# Designing a Three-Helix Minibinder Against a Putative Aspartate Aminotransferase

## The target and the starting design

The target is a putative aspartate aminotransferase from Pseudomonadaceae, and the sequence used here may be only one domain of it. Aminotransferases move amino groups between amino acids and keto acids.

Target sequence: MGFLAEQVAAYRQRRDVLVAALGQVAGLEVLVPQGGFFVFVRCAGLLGRYRPDGQRVNSDADVVAWLLESGVAGVAGSAYGLSPWFRLSIATATDTVREAGRRIARACAQLHSGETT

The binder is a minibinder of 72 residues that folds as three helices.

Starting design: MKKLSDKQRKKREKIRRIYIKKIQNADNLEELADLMEAFAMIAEKLGYDEEEIREIFRVLGEEIEKQYEKLR

The predicted pose of the binder on its target:
């Protein structure tokens, strides 16, 4: 009986942790399905920026590829027409989600407008 | 084999119309997010008969983005 209530509370905590971290990242917007295992992240504000290696980020797929290099796995929405969105799972442990939030923030902060350097 | 292609095409077009209507009728971002999740799950299960499925999903994705801009 308490197991299900604890699992629901842990789920909501993981969701809230991730959403809070993403909400502090300039260039991202977050939508949260009520009953799902994912959050959707709109990354239009990052498009046109540059990675530290000089590659330009032109799509949600490019953002996902960059996040993967930072140790965060997501699914690009452009694969099924949901540009410029990607999704992140919240089905993992809270510590893992908190670390993912930190890595996303750091990775996005490395993306610069880059037109003169 | 031919009948499957035609029947599959008609079924997919019917699904597209139903989802466009649902997207257009979403009254808030919470409803839209739930539709986006349902849409992503359907796309994942249908896989990639890539050109035809991608076109249907591209149209649905454009409608989602239009509704997002309306509701945001």

All the structures and binding outcomes below are computed, not measured, and any of them could be mistaken.

In the starting model, helices 2 and 3 lie against the target, while helix 1 sits behind them. The surface they cover is mixed. Target strands offer greasy and aromatic residues (L31, F40, W85) beside charged ones (E29, R42, R87), and target loops add P33, Q34 and the stretch from G81 to P84.

Helix 2 of the binder supplies much of the nonpolar contact. Its L29 and A33 rest on target L31, M36 lies against target F40 and W85, and F39, A40 and A43 gather around target Y80. The same helix has polar contacts: E30 and D34 hydrogen-bond to target Q34, E37 bonds to the backbone of target F37, and E44 forms a salt bridge with target R87.

Helix 3 is more polar where it meets the target. Binder E65 and E69 both form salt bridges with target R42, and Y68 between them touches target E29, L31, R42 and W85. Binder R72, at the chain's end, pairs with target E29. This design is the first incumbent, and each variant is compared with the incumbent of its moment.

## I53L

The substitution I53L, near the start of helix 3, is predicted to be neutral, and the incumbent stays. Neither the isoleucine nor the leucine has a lasting contact with the target. The two side chains are equally greasy and nearly the same size, which probably explains the small effect. Binder Y48, between helices 2 and 3, does gain a contact with target A79, but with no visible benefit.

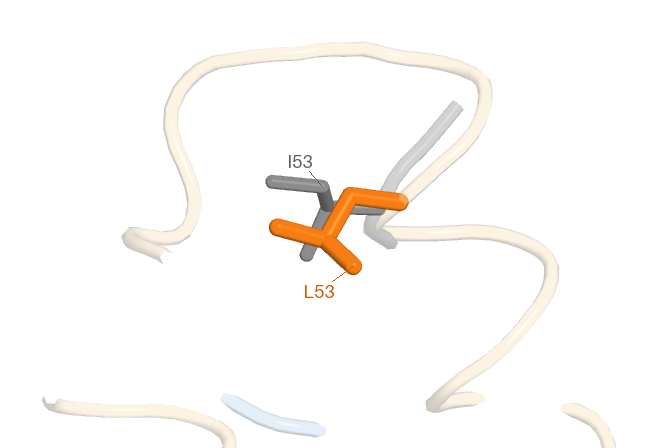
Close-up of I53L, with the old side chain in gray, the new one in orange and the target's residues in blue, though none is close enough to be drawn here. Each close-up shows one of several predicted models, with close polar atoms joined by dashes; the text counts only contacts that most of the models share.

## E65I

E65I, on helix 3, is predicted to diminish binding, so the incumbent is kept. The glutamate makes a salt bridge with target R42 and a hydrogen bond to target W85. Isoleucine makes neither and rests on target L82 instead. The likely reason is that one greasy contact does not repay the loss of a charge pair and a hydrogen bond.

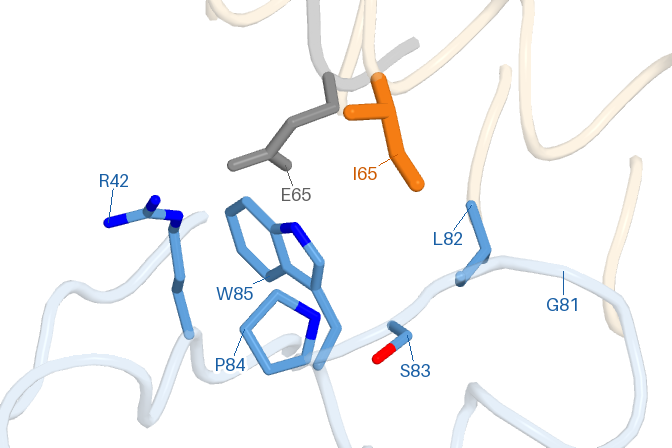
Close-up of E65I, with target residues R42, G81, L82, S83, P84 and W85.

## A33I

A33I, on helix 2, scores below the incumbent and is not carried forward. Position 33 itself still touches the same two target residues, L31 and P33. The change shows in its neighbors, as binder L29 loses its contact with target L31 and binder A40 loses its contact with target F40. It seems that the bulkier side chain takes up room that the surrounding contacts need.

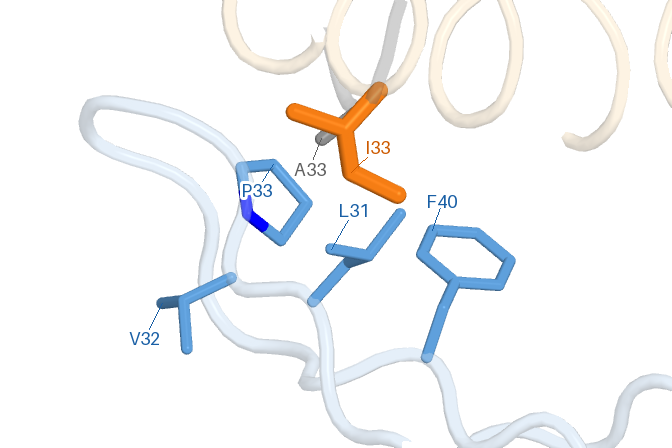
Close-up of A33I, with target residues L31, V32, P33 and F40.

## Y68T

Y68T, on helix 3, is predicted to be strongly deleterious, and the incumbent stands. The tyrosine hydrogen-bonds to target E29 and lies against target E29, L31, R42 and W85. With threonine, the model no longer settles on a trustworthy placement of the binder, so there are no new contacts to read. Threonine is far smaller and has no ring, and presumably cannot span the same group of residues.

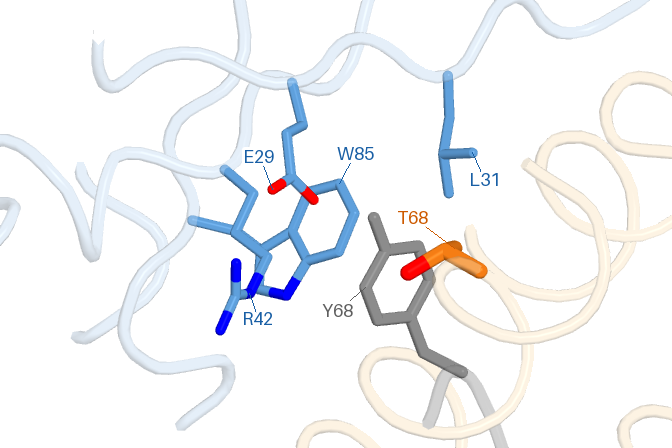
Close-up of Y68T, with target residues E29, L31, R42 and W85.

## F39I

F39I, on helix 2, is predicted to be beneficial and becomes the new incumbent. The contacts do not readily explain it. Phenylalanine rests on target Y80 and L82, whereas isoleucine only grazes them. Elsewhere, binder Y48 reaches target A79 and binder E65 reaches target P84, while binder A40 loses target F40. The Y48 contact also appeared with I53L, where it brought no gain, so it is a weak candidate for the cause.

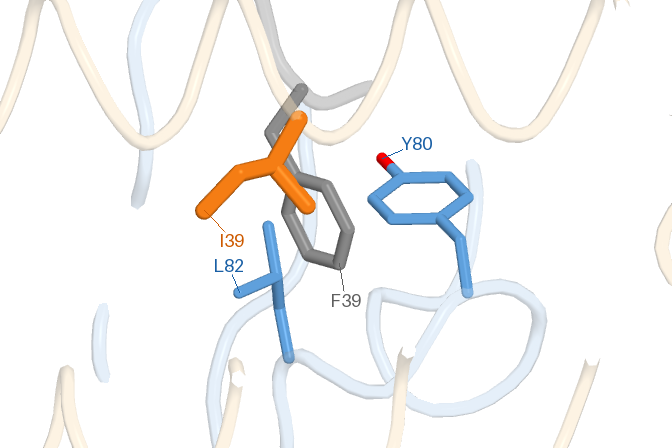
Close-up of F39I, with target residues Y80 and L82.

## E65R/R72T

The double variant E65R/R72T, which changes helix 3 and the chain's last residue, scores level with the incumbent and is not adopted. Arginine at 65 gives up the salt bridge with target R42, as a positive charge must, but its side chain hydrogen-bonds to the backbone of target G81 and S83 and still lies along target P84 and W85. Threonine at 72 loses the salt bridge with target E29 and finds no stable partner. Plausibly the new hydrogen bonds offset the lost charge pairs, though the two substitutions cannot be judged separately.

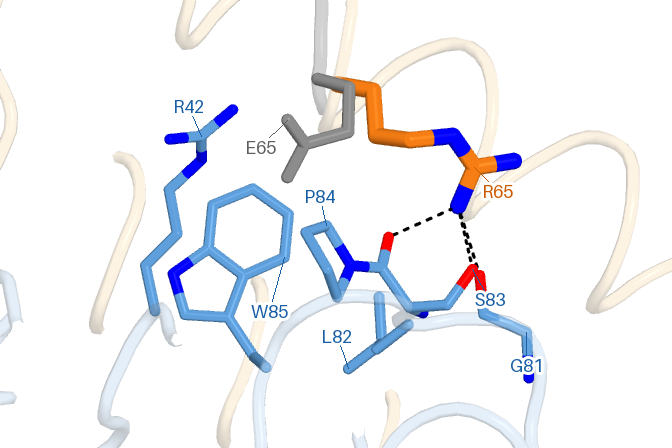
Close-up of E65R, with target residues R42, G81, L82, S83, P84 and W85.

## I56M

For I56M, on helix 3, predicted affinity is essentially unchanged, and the incumbent remains. Neither side chain holds a lasting contact with the target in these models. Exchanging one nonpolar residue for another of similar bulk, away from close contact, would be expected to matter little.

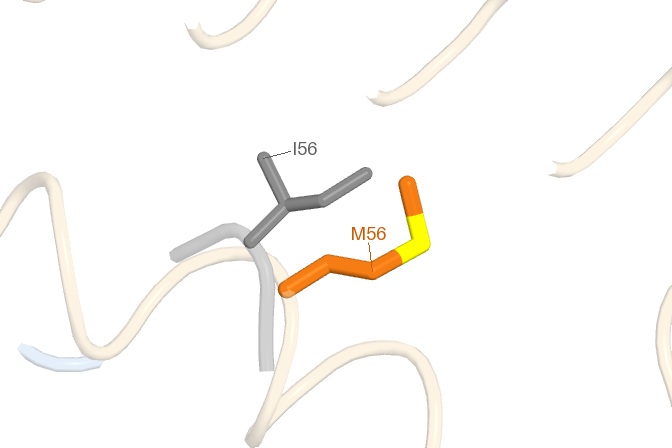
Close-up of I56M, with no target residue close enough to be drawn.

## M36Y/E69Y

M36Y/E69Y places a tyrosine on helix 2 and another on helix 3, and the pair is predicted to bind more weakly than the incumbent, which stays. On paper, position 36 gains: methionine touches target F40 and W85, and tyrosine keeps both, adds target L82 and hydrogen-bonds to its backbone. At position 69, the glutamate's salt bridge with target R42 becomes an uncharged hydrogen bond. That loss of charge may contribute, but the pair leaves open which tyrosine does the harm.

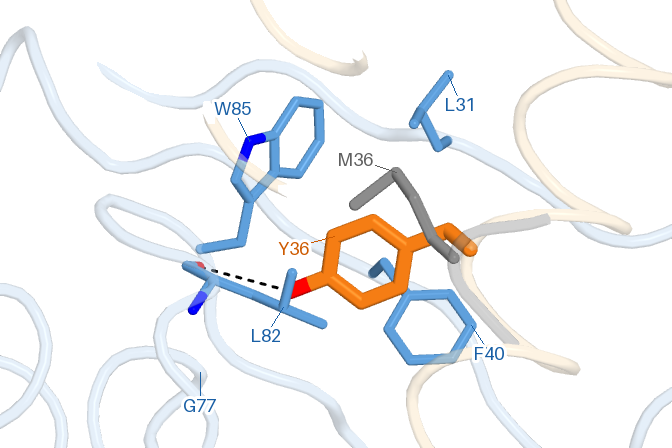
Close-up of M36Y, with target residues L31, F40, G77, L82 and W85.

## E30V

E30V, near the start of helix 2, is predicted to be neutral and is not carried forward. In the incumbent, E30 no longer makes the hydrogen bond to target Q34 seen in the starting design and simply lies against that residue. Valine does the same. With no polar bond left to lose, the exchange probably costs little.

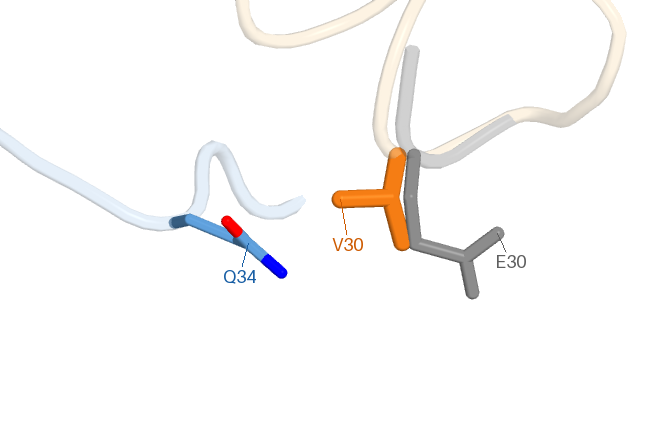
Close-up of E30V, with target residue Q34.

## F57Q

F57Q, on helix 3, is predicted to boost binding and is the new incumbent, now carrying I39 and Q57. The phenylalanine made only glancing contact with target Y80 and G81. The glutamine rests on target G81 and S83, and its side chain hydrogen-bonds to S83 and to the backbone of L82 and S83. A polar side chain probably suits this loop better because it can bond to exposed backbone that a phenylalanine cannot satisfy. Nearby, binder I53 gains target A79 and Y80, while binder Y48 loses both.

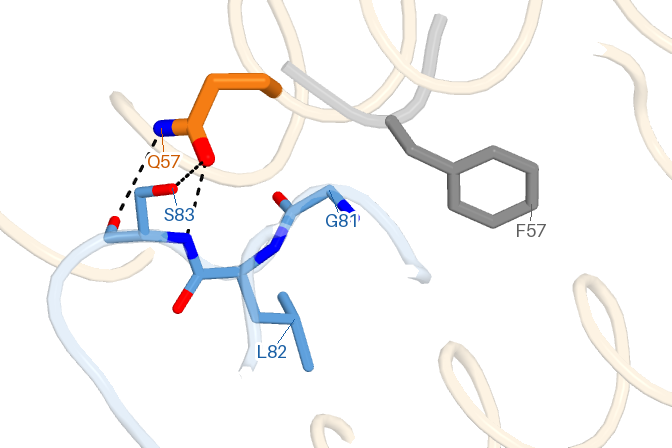
Close-up of F57Q, with the old binder laid onto the new pose and target residues G81, L82 and S83.

## D34N/E37K

D34N/E37K, two substitutions on helix 2, scores above the incumbent and replaces it. Asparagine at 34 keeps the side-chain hydrogen bond to the backbone of target Q34, though it no longer lies against that residue. The change at 37 is larger. Glutamate touched only target F40, whereas lysine runs along target P33, F38 and F40 and hydrogen-bonds to the backbone of target Q34. Lysine's longer chain may account for the wider contact, but the two substitutions came together, so the predicted gain belongs to the pair.

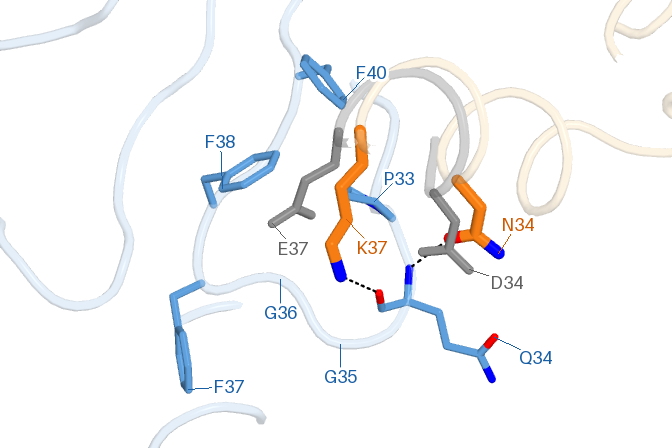
Close-up of E37K and D34N, with target residues P33, Q34, G35, G36, F37, F38 and F40.

## I56M, on the current incumbent

I56M is tried once more, now alongside I39, Q57, N34 and K37, and again it is predicted to be neutral, so isoleucine stays. This time position 56 does meet the target: isoleucine rests on target G81, while methionine just brushes Y80 and G81. The thinner contact appears to cost nothing, perhaps because both side chains are nonpolar and the contact was modest to begin with.

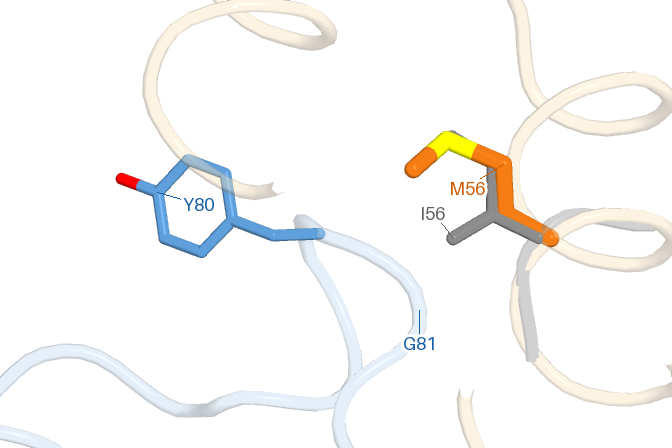
Close-up of I56M, with target residues Y80 and G81.

## E69N

E69N, near the end of helix 3, leaves predicted affinity about where it was, and the incumbent is retained. The glutamate's salt bridge with target R42 disappears, and the uncharged asparagine touches that arginine only lightly. Binder E65 also pairs with target R42 in the incumbent, which may be why losing one of two acids matters so little.

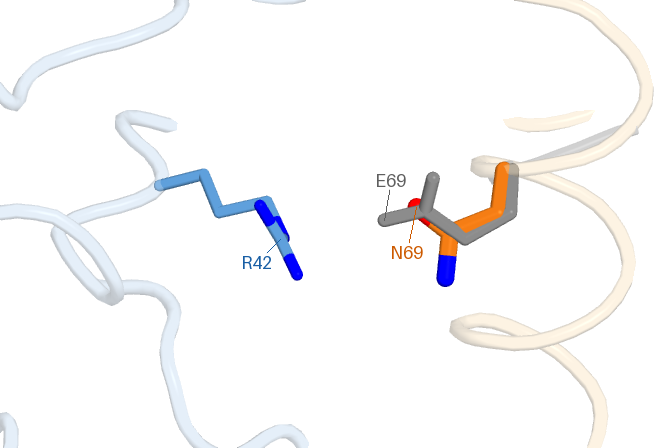
Close-up of E69N, with target residue R42.

## K37R

K37R, on helix 2, is predicted to perform on a par with the incumbent, and lysine is kept. Arginine loses the hydrogen bond to the backbone of target Q34 but still lies along target P33, F38 and F40 and adds G36. Both side chains are long and positively charged, so it is reasonable that one can stand in for the other.

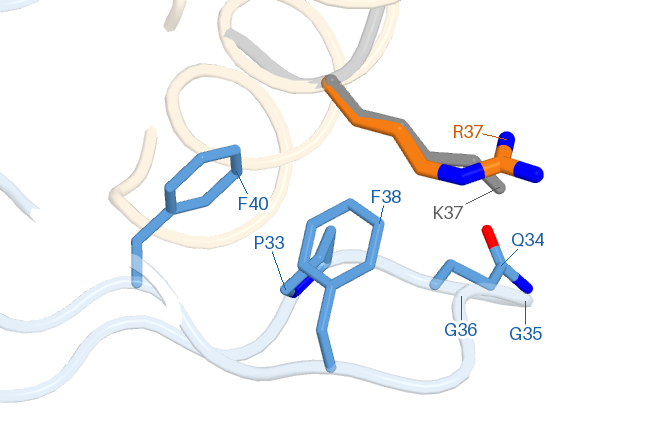
Close-up of K37R, with target residues P33, Q34, G35, G36, F38 and F40.

## R72H

R72H, at the last residue of the binder, is predicted to make no real difference, and the incumbent stands. Arginine forms a salt bridge with target E29 but also sits close to target R42, which carries the same charge. Histidine has only a faint contact with E29. The attraction given up and the repulsion relieved may roughly cancel.

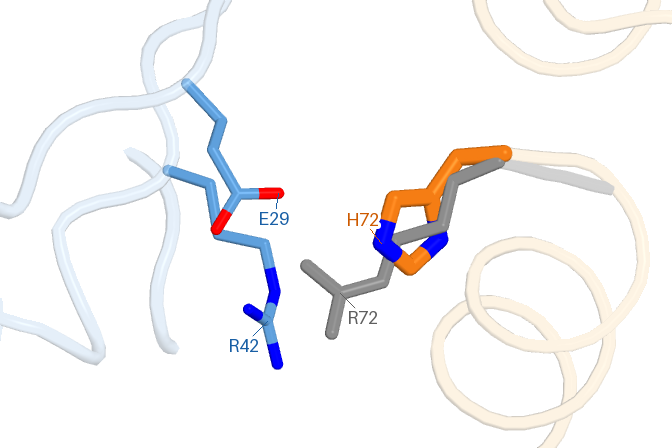
Close-up of R72H, with target residues E29 and R42.

## I56M/E63Q

I56M/E63Q, both on helix 3, is predicted to be severely deleterious, and the incumbent stays. The model loses any reliable placement of the binder on the target. The contacts do not explain this, since E63 has no lasting contact with the target and I56 only rests on G81. I56M alone was neutral on this same background, so suspicion falls on E63Q or on the combination, but E63Q was never tried by itself.

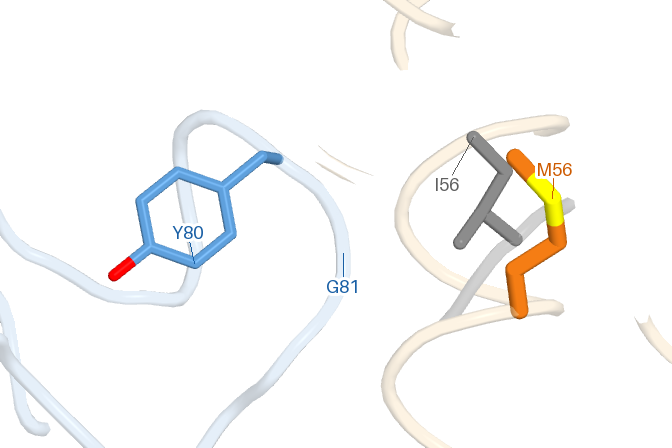
Close-up of I56M, with the variant laid onto the earlier design's pose and target residues Y80 and G81.

## E69D

E69D, near the end of helix 3, scores about the same as the incumbent and is not adopted. Aspartate keeps the negative charge on a shorter side chain, and it no longer holds target R42. As with E69N, the salt bridge vanishes without a visible penalty, which again fits the idea that binder E65 can serve R42 by itself.

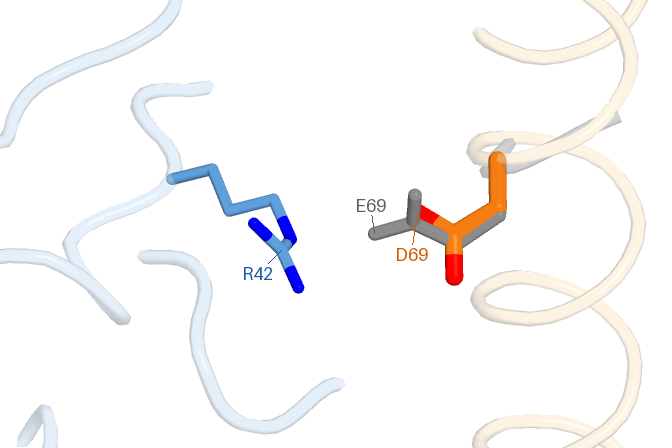
Close-up of E69D, with target residue R42.

## I18A/Y68H

I18A/Y68H joins a change on helix 1 to one on helix 3, and predicted affinity falls sharply, so neither is kept. No dependable pose remains. I18 does not touch the target, whereas Y68 meets E29, L31, R42 and W85. Histidine keeps a ring, but a smaller one without tyrosine's hydroxyl, and it may fill the site poorly. Losing a greasy residue at 18 could also disturb the binder's own fold, and the pair does not separate the two effects.

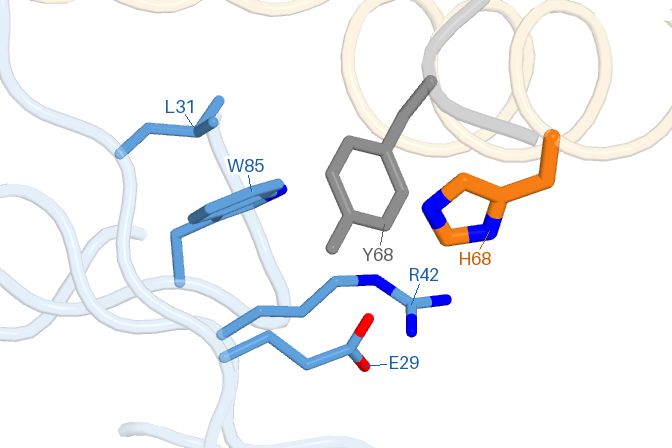
Close-up of Y68H, with the variant laid onto the earlier design's pose and target residues E29, L31, R42 and W85.

## Y68K

Y68K, on helix 3, is predicted to bind far more weakly than the incumbent, which is retained. Once more the binder has no convincing placement on the target. Lysine is long but has no ring, and its positive charge would arrive beside target R42, so it likely loses the aromatic contact and adds repulsion.

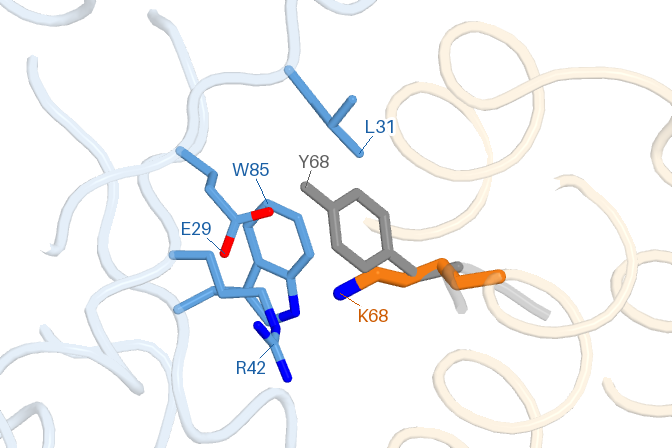
Close-up of Y68K, with the variant laid onto the earlier design's pose and target residues E29, L31, R42 and W85.

## The final design

The last incumbent is the best design overall. It carries F39I, F57Q and D34N/E37K, and it is predicted to bind much more tightly than the starting design.

Final design: MKKLSDKQRKKREKIRRIYIKKIQNADNLEELANLMKAIAMIAEKLGYDEEEIREIQRVLGEEIEKQYEKLR

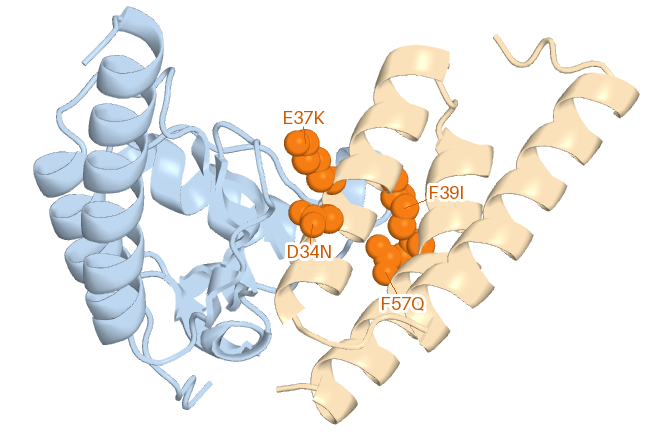
The whole final complex, with the target in pale blue, the binder in pale orange and the side chains that differ from the start shown as orange spheres.

## What this target wants from a binder

The predictions favor, above all, a tyrosine at position 68. It sits among target E29, L31, R42 and W85, and threonine, lysine and histidine all fail there by a wide margin, although histidine came with I18A. Neither a ring alone nor length alone appears to be enough.

Beside it, position 65 calls for a side chain that can form polar bonds. Glutamate pairs with target R42 and bonds to W85, and isoleucine is worse. Arginine held level, but only together with R72T. The outer charges look less critical: asparagine and aspartate at 69 are both tolerated, as is histidine at 72.

Along the target loop from G81 to S83, a polar side chain at position 57 is favored, with glutamine better than phenylalanine. Positions 53 and 56 accept an exchange of one nonpolar residue for another, but I56M joined to E63Q is best avoided.

On helix 2, position 33 should stay small, since isoleucine there disturbs its neighbors. Position 37 suits a long, positively charged residue, lysine or arginine, that can lie along target P33, F38 and F40. How much of that gain is owed to asparagine at 34 is unknown. Position 30 accepts glutamate or valine. Isoleucine is preferred to phenylalanine at 39, for reasons the contacts leave unclear. Methionine at 36 is the safer choice, though tyrosine was tried there only alongside E69Y.

Binder L29, A40, A43 and E44 also meet the target in the final model, but they were never varied, so their importance remains an assumption. The broad lesson is to match each part of the surface: a large aromatic with a hydroxyl among the strands, polar groups facing the loop backbone and target R42, and little bulk where the helix runs close.